Our target was a putative quinol monooxygenase from Acetobacter sicerae, possibly a single domain of it. The site lay where a helical stretch ran through a loop into a strand.

Here is the target: MSQIEVVAIVKVKPGKGDEAAAAMKACVVPSRAEATNHAYTPFRDLDAPETLVFIERWESRQALQDHLETSHFKNMAAILEPLLATPIEIHILQPV

And here is the starting minibinder, 83 residues long: GLSKKELKKRIKEVKKEEKELVDEKLRRMGLIEEGEEVDEEEFERNSFVTVYEHEILVIFIYPTPEGLYLFLYEFPINPDALQ

In silico complex, binder last:
């Protein structure tokens, strides 16, 4: 198994959904420009507007780790931090 | 700003403070019991520190059977600058 699918769940404080979405959107282009990225897309839960989700595909667990250390991720993380209701939840997945 | 030596000292202070926040948050989430704390060696291994603008950003990854939790904390480089 070489590639991994990733789901990152971003739950924010009441009323902070738009700010979180904007921060997540701003991270898309630079993340997709990483050589090891194959998909990187933010979504908003239709029934829970303070729950946002990244659906991602990376070449490896190391690729995801490297992504977390980029300046564009850290910039987004700094913006998201005061908005979070709970810690970001990350699931590293394979197809069944 | 801070000299290299002063910044290293500040990061050490921040990591101690971060660990207390992480332990307390994990207790409130029910992921560890009251009176328990994250193992010090695991905390150091899964903690990532960087300087962003005039803040110290710390990222800690806590694995569970259900997935990973990514904790994010910001600390001022100079705690007295907000006087």

Every structure and outcome you will meet was computed, and none was measured. At the start, the binder's third strand paired with target Ile88 and Ile90, while other parts of the binder met the helical face around target Lys74 and the loop at Pro87. A script chose the mutations, making each in the best design so far.

The Leu68Met variant's predicted affinity rose above that of the starting design. On the binder's third strand, both residues touched target Ile90 and paired with its backbone. The difference lay nearby: binder Glu66 traded a hydrogen bond to target His91 for backbone pairing with Ile92, and binder Glu74 reached target Ala78. Flexible methionine may have let the strands pair further along. Met68 was kept.

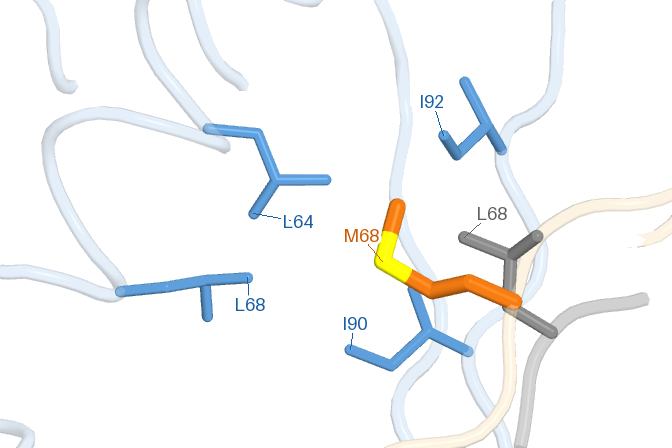
Leu68Met is shown with the old side chain gray, the new one orange, and target Leu64, Leu68, Ile90 and Ile92 blue. In every panel, a dashed line is a polar contact in that particular model; the discussion ignores those that don't recur across predictions.

When Tyr73Trp went into the binder, predicted affinity fell sharply. This third-strand tyrosine had only grazed target Glu81, yet tryptophan left no reliable model of the complex. So slight a contact could not explain the loss.

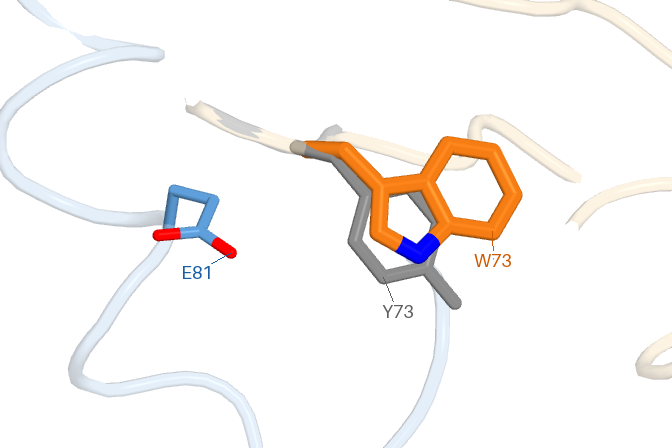
Tyr73Trp is shown beside target Glu81.

The Glu74Leu variant gained a great deal of predicted affinity. The glutamate, on the third strand, had rested against target Ala78 and Glu81, bringing two negative charges together. Leucine kept both contacts and added a backbone hydrogen bond to Glu81, while binder Tyr52 gained a hydrogen bond to target Asn75. Relief from charge repulsion was the likeliest reason, and Leu74 was carried forward alongside Met68.

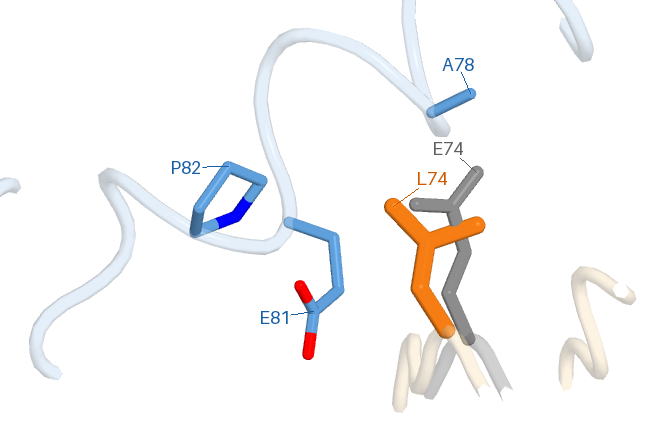
Glu74Leu is shown with target Ala78, Glu81 and Pro82.

With Leu70Asp present, the binder's modelled hold loosened greatly. From the middle of the third strand, leucine had nestled among target Leu68, Phe73, Ile88 and Ile90 and paired with the backbone of Ile88. Aspartate instead formed a salt bridge with target Arg61, in a different pose. Burying a charge in that greasy patch was presumably too costly.

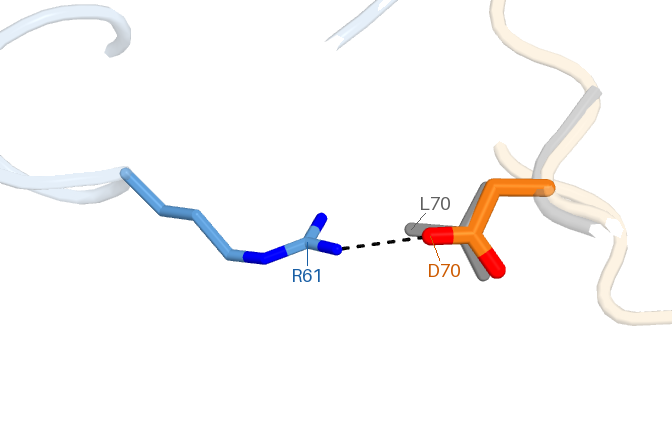
Leu70Asp is shown with target Arg61, the old binder laid onto the new pose.

The Leu57Phe variant's predicted affinity sank below that of the best design so far. This second-strand leucine had touched target Lys74 and Ala78, and phenylalanine added Ala77. But binder Tyr52, while picking up other contacts, lost target Ala78 and its hydrogen bond to the backbone of Lys74. The larger ring may have gained its contact at a neighbour's expense.

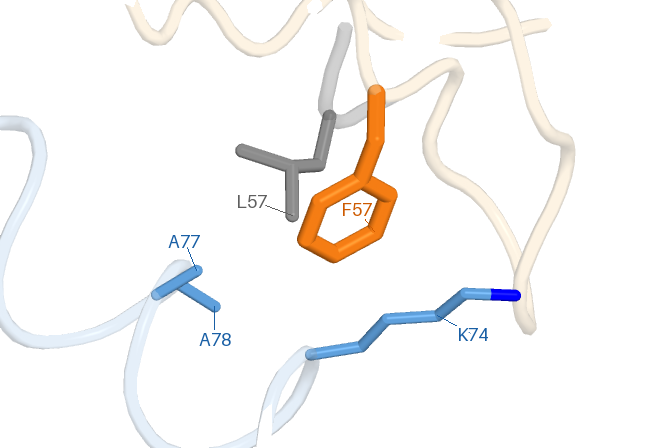
Leu57Phe is shown with target Lys74, Ala77 and Ala78.

Putting Leu74Thr into the binder lowered computed affinity. Threonine touched target Glu81 and hydrogen-bonded to it, but gave up leucine's contact with Ala78. Binder Tyr52 also lost its hydrogen bonds to target Lys74 and Asn75. This suggested that leucine offered useful nonpolar surface as well as freedom from charge.

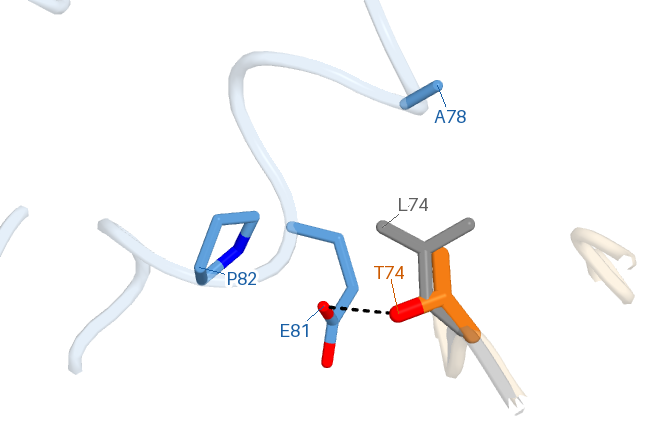
Leu74Thr is shown with target Ala78, Glu81 and Pro82.

The Phe71Trp variant lost much of its predicted affinity. The third-strand phenylalanine had lain against target Pro87, as aromatic rings often do with proline, whereas the tryptophan variant could not be placed with confidence. Several binder side chains gathered around that proline, perhaps leaving no room for a double ring.

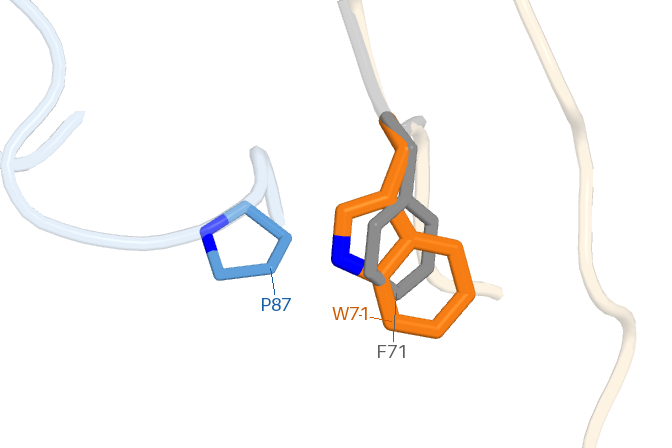
Phe71Trp is shown beside target Pro87.

Once Leu72Lys was in place, the predicted grip weakened drastically. Leucine had reached from the third strand to target Ala77, Glu81 and Leu84, and with lysine no dependable pose emerged. You might have expected a salt bridge to Glu81, but the nonpolar surroundings apparently mattered more.

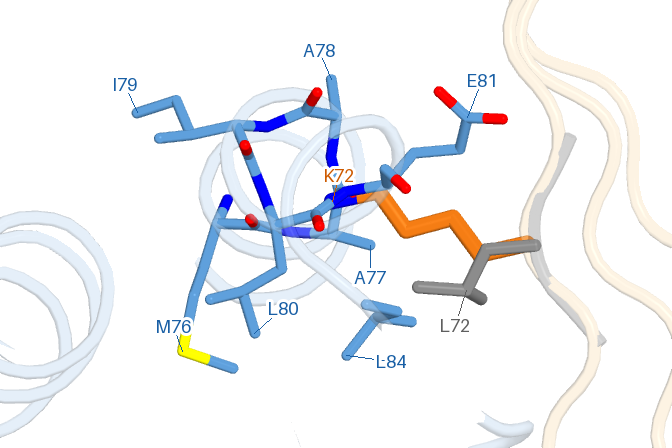
Leu72Lys is laid onto the earlier design's pose, among target residues including Ala77, Glu81 and Leu84.

For Leu70Phe, predicted affinity dropped far below that of the best design so far. Leucine's fit among target Leu68, Phe73, Ile88 and Ile90 gave way to an uncertain pose. Since phenylalanine is also hydrophobic, this patch seemed to select for size and shape too.

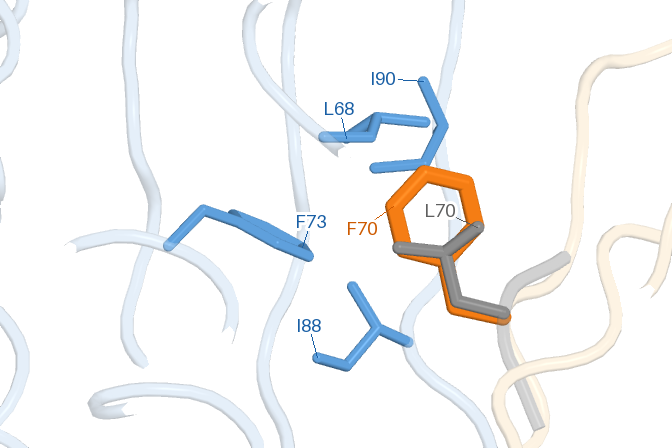
Leu70Phe is shown with target Leu68, Phe73, Ile88 and Ile90.

When Leu72Glu was introduced, computed affinity fell steeply. No trustworthy arrangement replaced leucine's contacts with target Ala77, Glu81 and Leu84. Repulsion from Glu81 may have contributed, but both signs of charge had now failed here, pointing to the loss of a hydrophobic side chain as the shared cause.

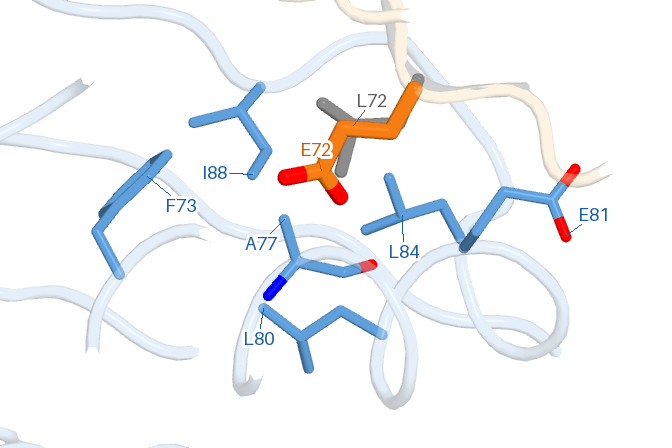
Leu72Glu is laid onto the earlier design's pose, among target residues including Phe73, Ala77, Glu81 and Leu84.

The Leu57Asp variant suffered a large loss of predicted affinity. Where leucine had covered target Lys74 and Ala78, aspartate left the binder's position unresolved. Lysine has a long hydrocarbon stem beneath its charge, and that stem and the alanine probably suited a nonpolar partner better.

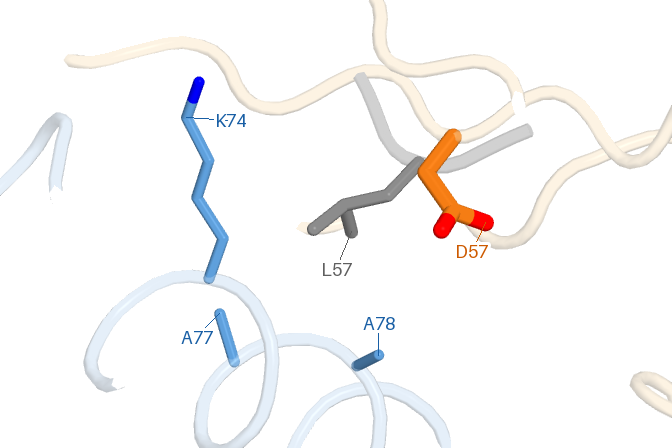
Leu57Asp is laid onto the earlier design's pose, with target Lys74, Ala77 and Ala78.

With Ile61Tyr present, the modelled hold loosened. The second-strand isoleucine had just brushed target Gln65 and Leu68, and tyrosine brushed only Gln65. These faint contacts offered little explanation.

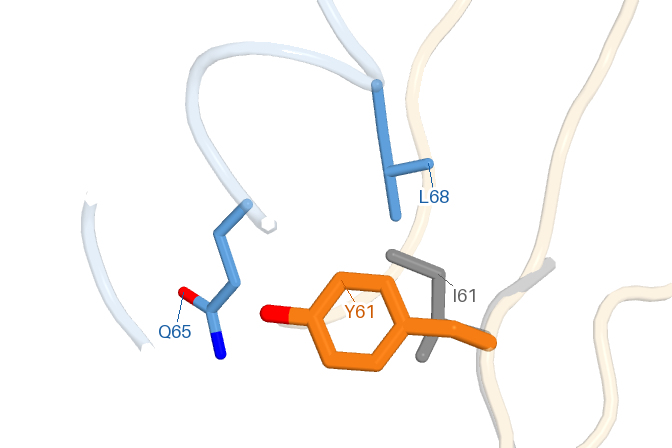
Ile61Tyr is shown with target Gln65 and Leu68.

The Met68Leu variant's predicted affinity fell below that of the best design so far. The restored leucine still met target Ile90, but binder Glu66 switched back from target Ile92 to His91, and binder Leu70 no longer pressed against target Ile88. This supported the idea that methionine helped through its neighbours.

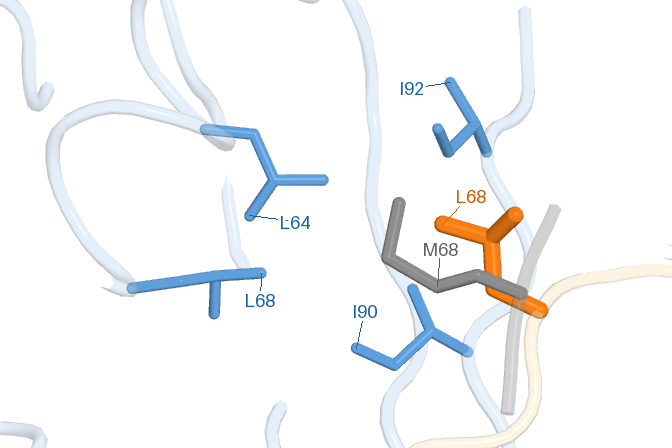
Met68Leu is shown with target Leu64, Leu68, Ile90 and Ile92.

When Thr50Val went in, expected affinity declined. On the first strand, threonine had hydrogen-bonded to target Lys74. Valine, similar in shape but without the hydroxyl, merely touched that lysine, and binder Leu57 lost contact with it. The hydrogen bond may have held the lysine in position.

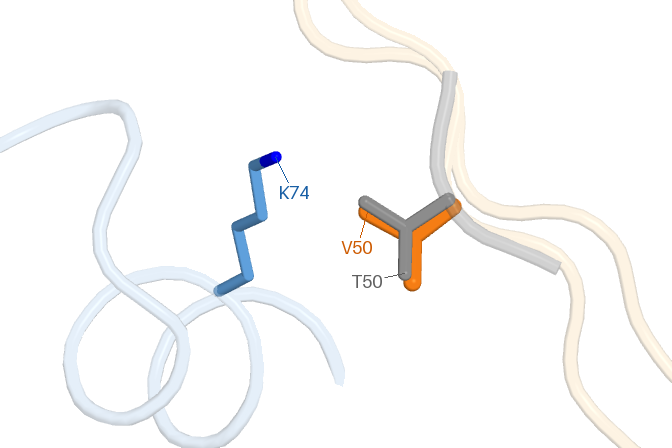
Thr50Val is shown beside target Lys74.

The Leu57Trp variant lost predicted affinity heavily. Leucine's seat on target Lys74 and Ala78 was replaced by no convincing pose. With phenylalanine, aspartate and tryptophan all faring worse, the position appeared to need a nonpolar side chain of moderate size.

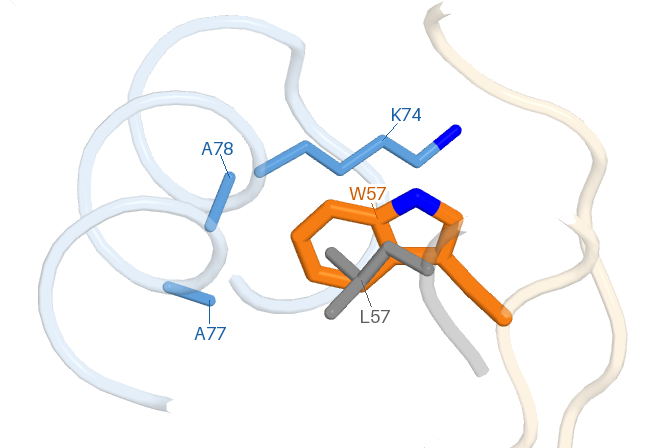
Leu57Trp is shown with target Lys74, Ala77 and Ala78.

With Ile59Phe in place, the computed hold slackened greatly. The second-strand isoleucine had lightly touched target Phe73, Lys74 and Ala77, whereas phenylalanine skimmed target Leu68. Binder Leu70 lost that same leucine, and binder Tyr52 and Glu66 lost their bonds to the backbones of target Lys74 and Ile92, respectively. Despite some replacement contacts, the ring seemed to unsettle the wider interface.

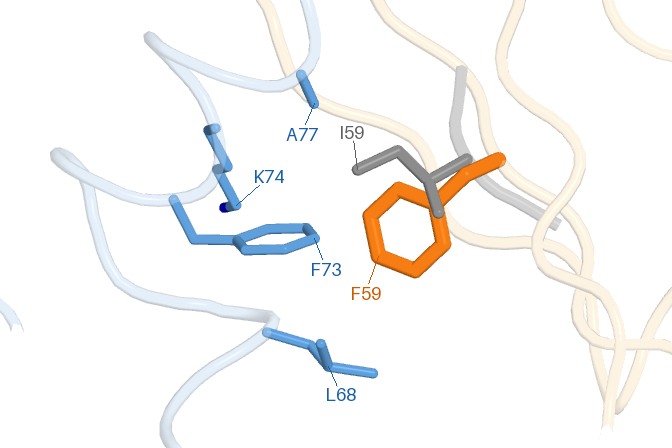
Ile59Phe is shown with target Leu68, Phe73, Lys74 and Ala77.

The Phe48Ser variant's predicted affinity climbed above that of the best design so far. The first-strand phenylalanine had leaned on target Glu69, while serine only grazed Glu69 and Lys74. A small polar group may have suited those charged surroundings better, though the contacts alone did not explain the gain. Ser48 joined Met68 and Leu74.

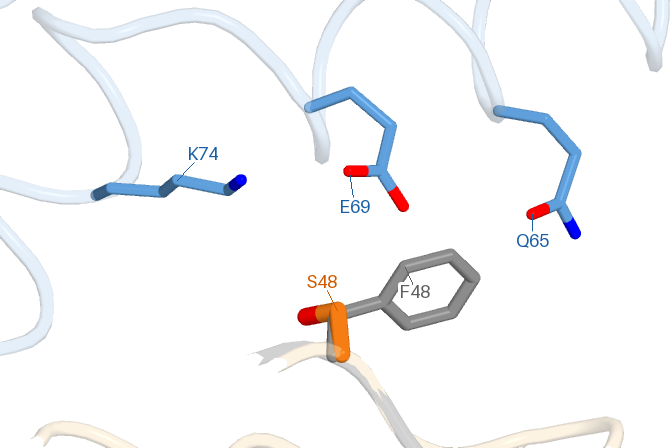
Phe48Ser is shown with target Gln65, Glu69 and Lys74.

When Met68Leu was put into this updated binder, predicted affinity fell again. As before, contact with target Ile90 survived, but binder Glu66 lost its pairing with target Ile92, and binder Leu70 its side-chain contact with target Ile88. The preference for methionine thus held with either residue at binder position 48.

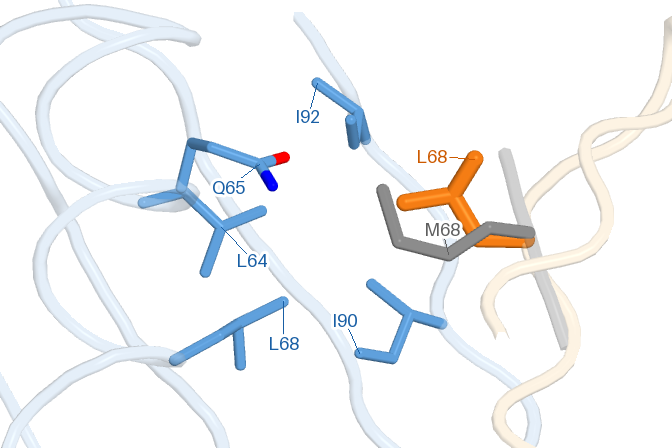
Met68Leu is shown with target Leu64, Gln65, Leu68, Ile90 and Ile92.

The Tyr69Glu variant gave up a great deal of predicted affinity. The third-strand tyrosine had spanned target Pro87 and Glu89, whereas glutamate made only a glancing contact with target Lys74. Binder Met29 also lost target Pro87, and hydrogen bonds to target Asn75 and Ile92 disappeared. Removing the ring and bringing a like charge toward target Glu89 could both have contributed.

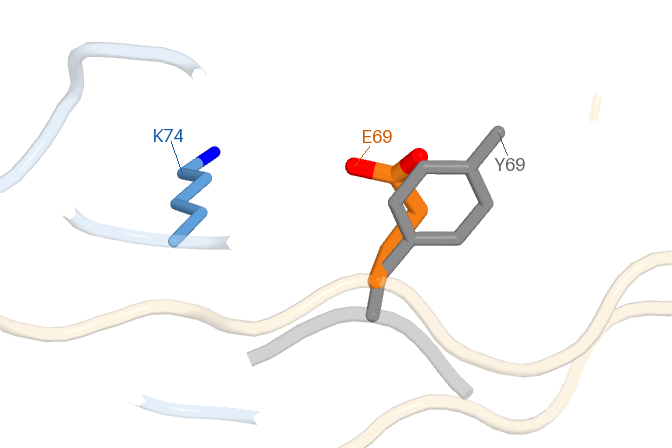
Tyr69Glu is shown with target Lys74, the old binder laid onto the new pose.

The best design overall was therefore Phe48Ser + Met68 + Leu74 in its changed residues, or, written from the start, Phe48Ser + Leu68Met + Glu74Leu. Its interface was confidently modelled, and its predicted binding was far better than the starting design's.

Here is its sequence: GLSKKELKKRIKEVKKEEKELVDEKLRRMGLIEEGEEVDEEEFERNSSVTVYEHEILVIFIYPTPEGMYLFLYLFPINPDALQ

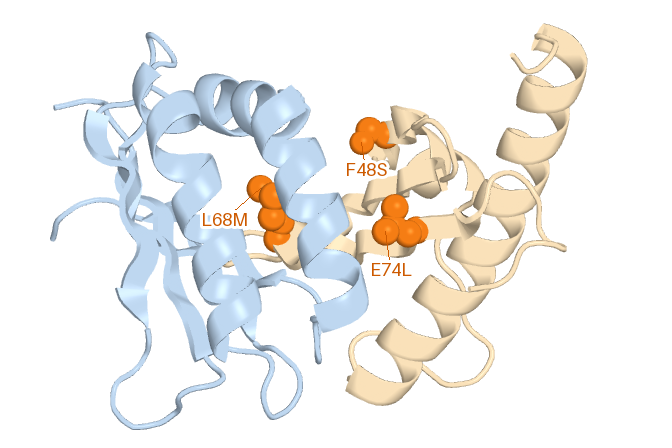
The final complex is shown with the target pale blue, the binder pale orange, and the side chains changed by Phe48Ser + Leu68Met + Glu74Leu as orange spheres.

So what did this target want from a binder? The predictions favored a strand paired with target Ile88, Ile90 and Ile92 through the backbones of binder Leu70, Met68 and Glu66, with methionine preferred over leucine at 68. They favored leucines at binder positions 57, 70, 72 and 74 to cover the nonpolar surface between the target's strand and helical face, and binder Tyr69 and Phe71 around target Pro87, where binder Lys25 and Met29 also sat. Polar groups had their places too: binder Thr50 and Tyr52 supplied hydrogen bonds around target Lys74 and Asn75, and serine did better than phenylalanine at binder position 48.

The predictions disfavored acidic side chains at binder positions 57, 69, 70 and 74, and either charge at 72, even with an opposite charge nearby. They also disfavored bulkier aromatic replacements at 57, 59, 61, 70, 71 and 73. What they rewarded was intact backbone pairing beside a closely fitted core of medium-sized nonpolar side chains.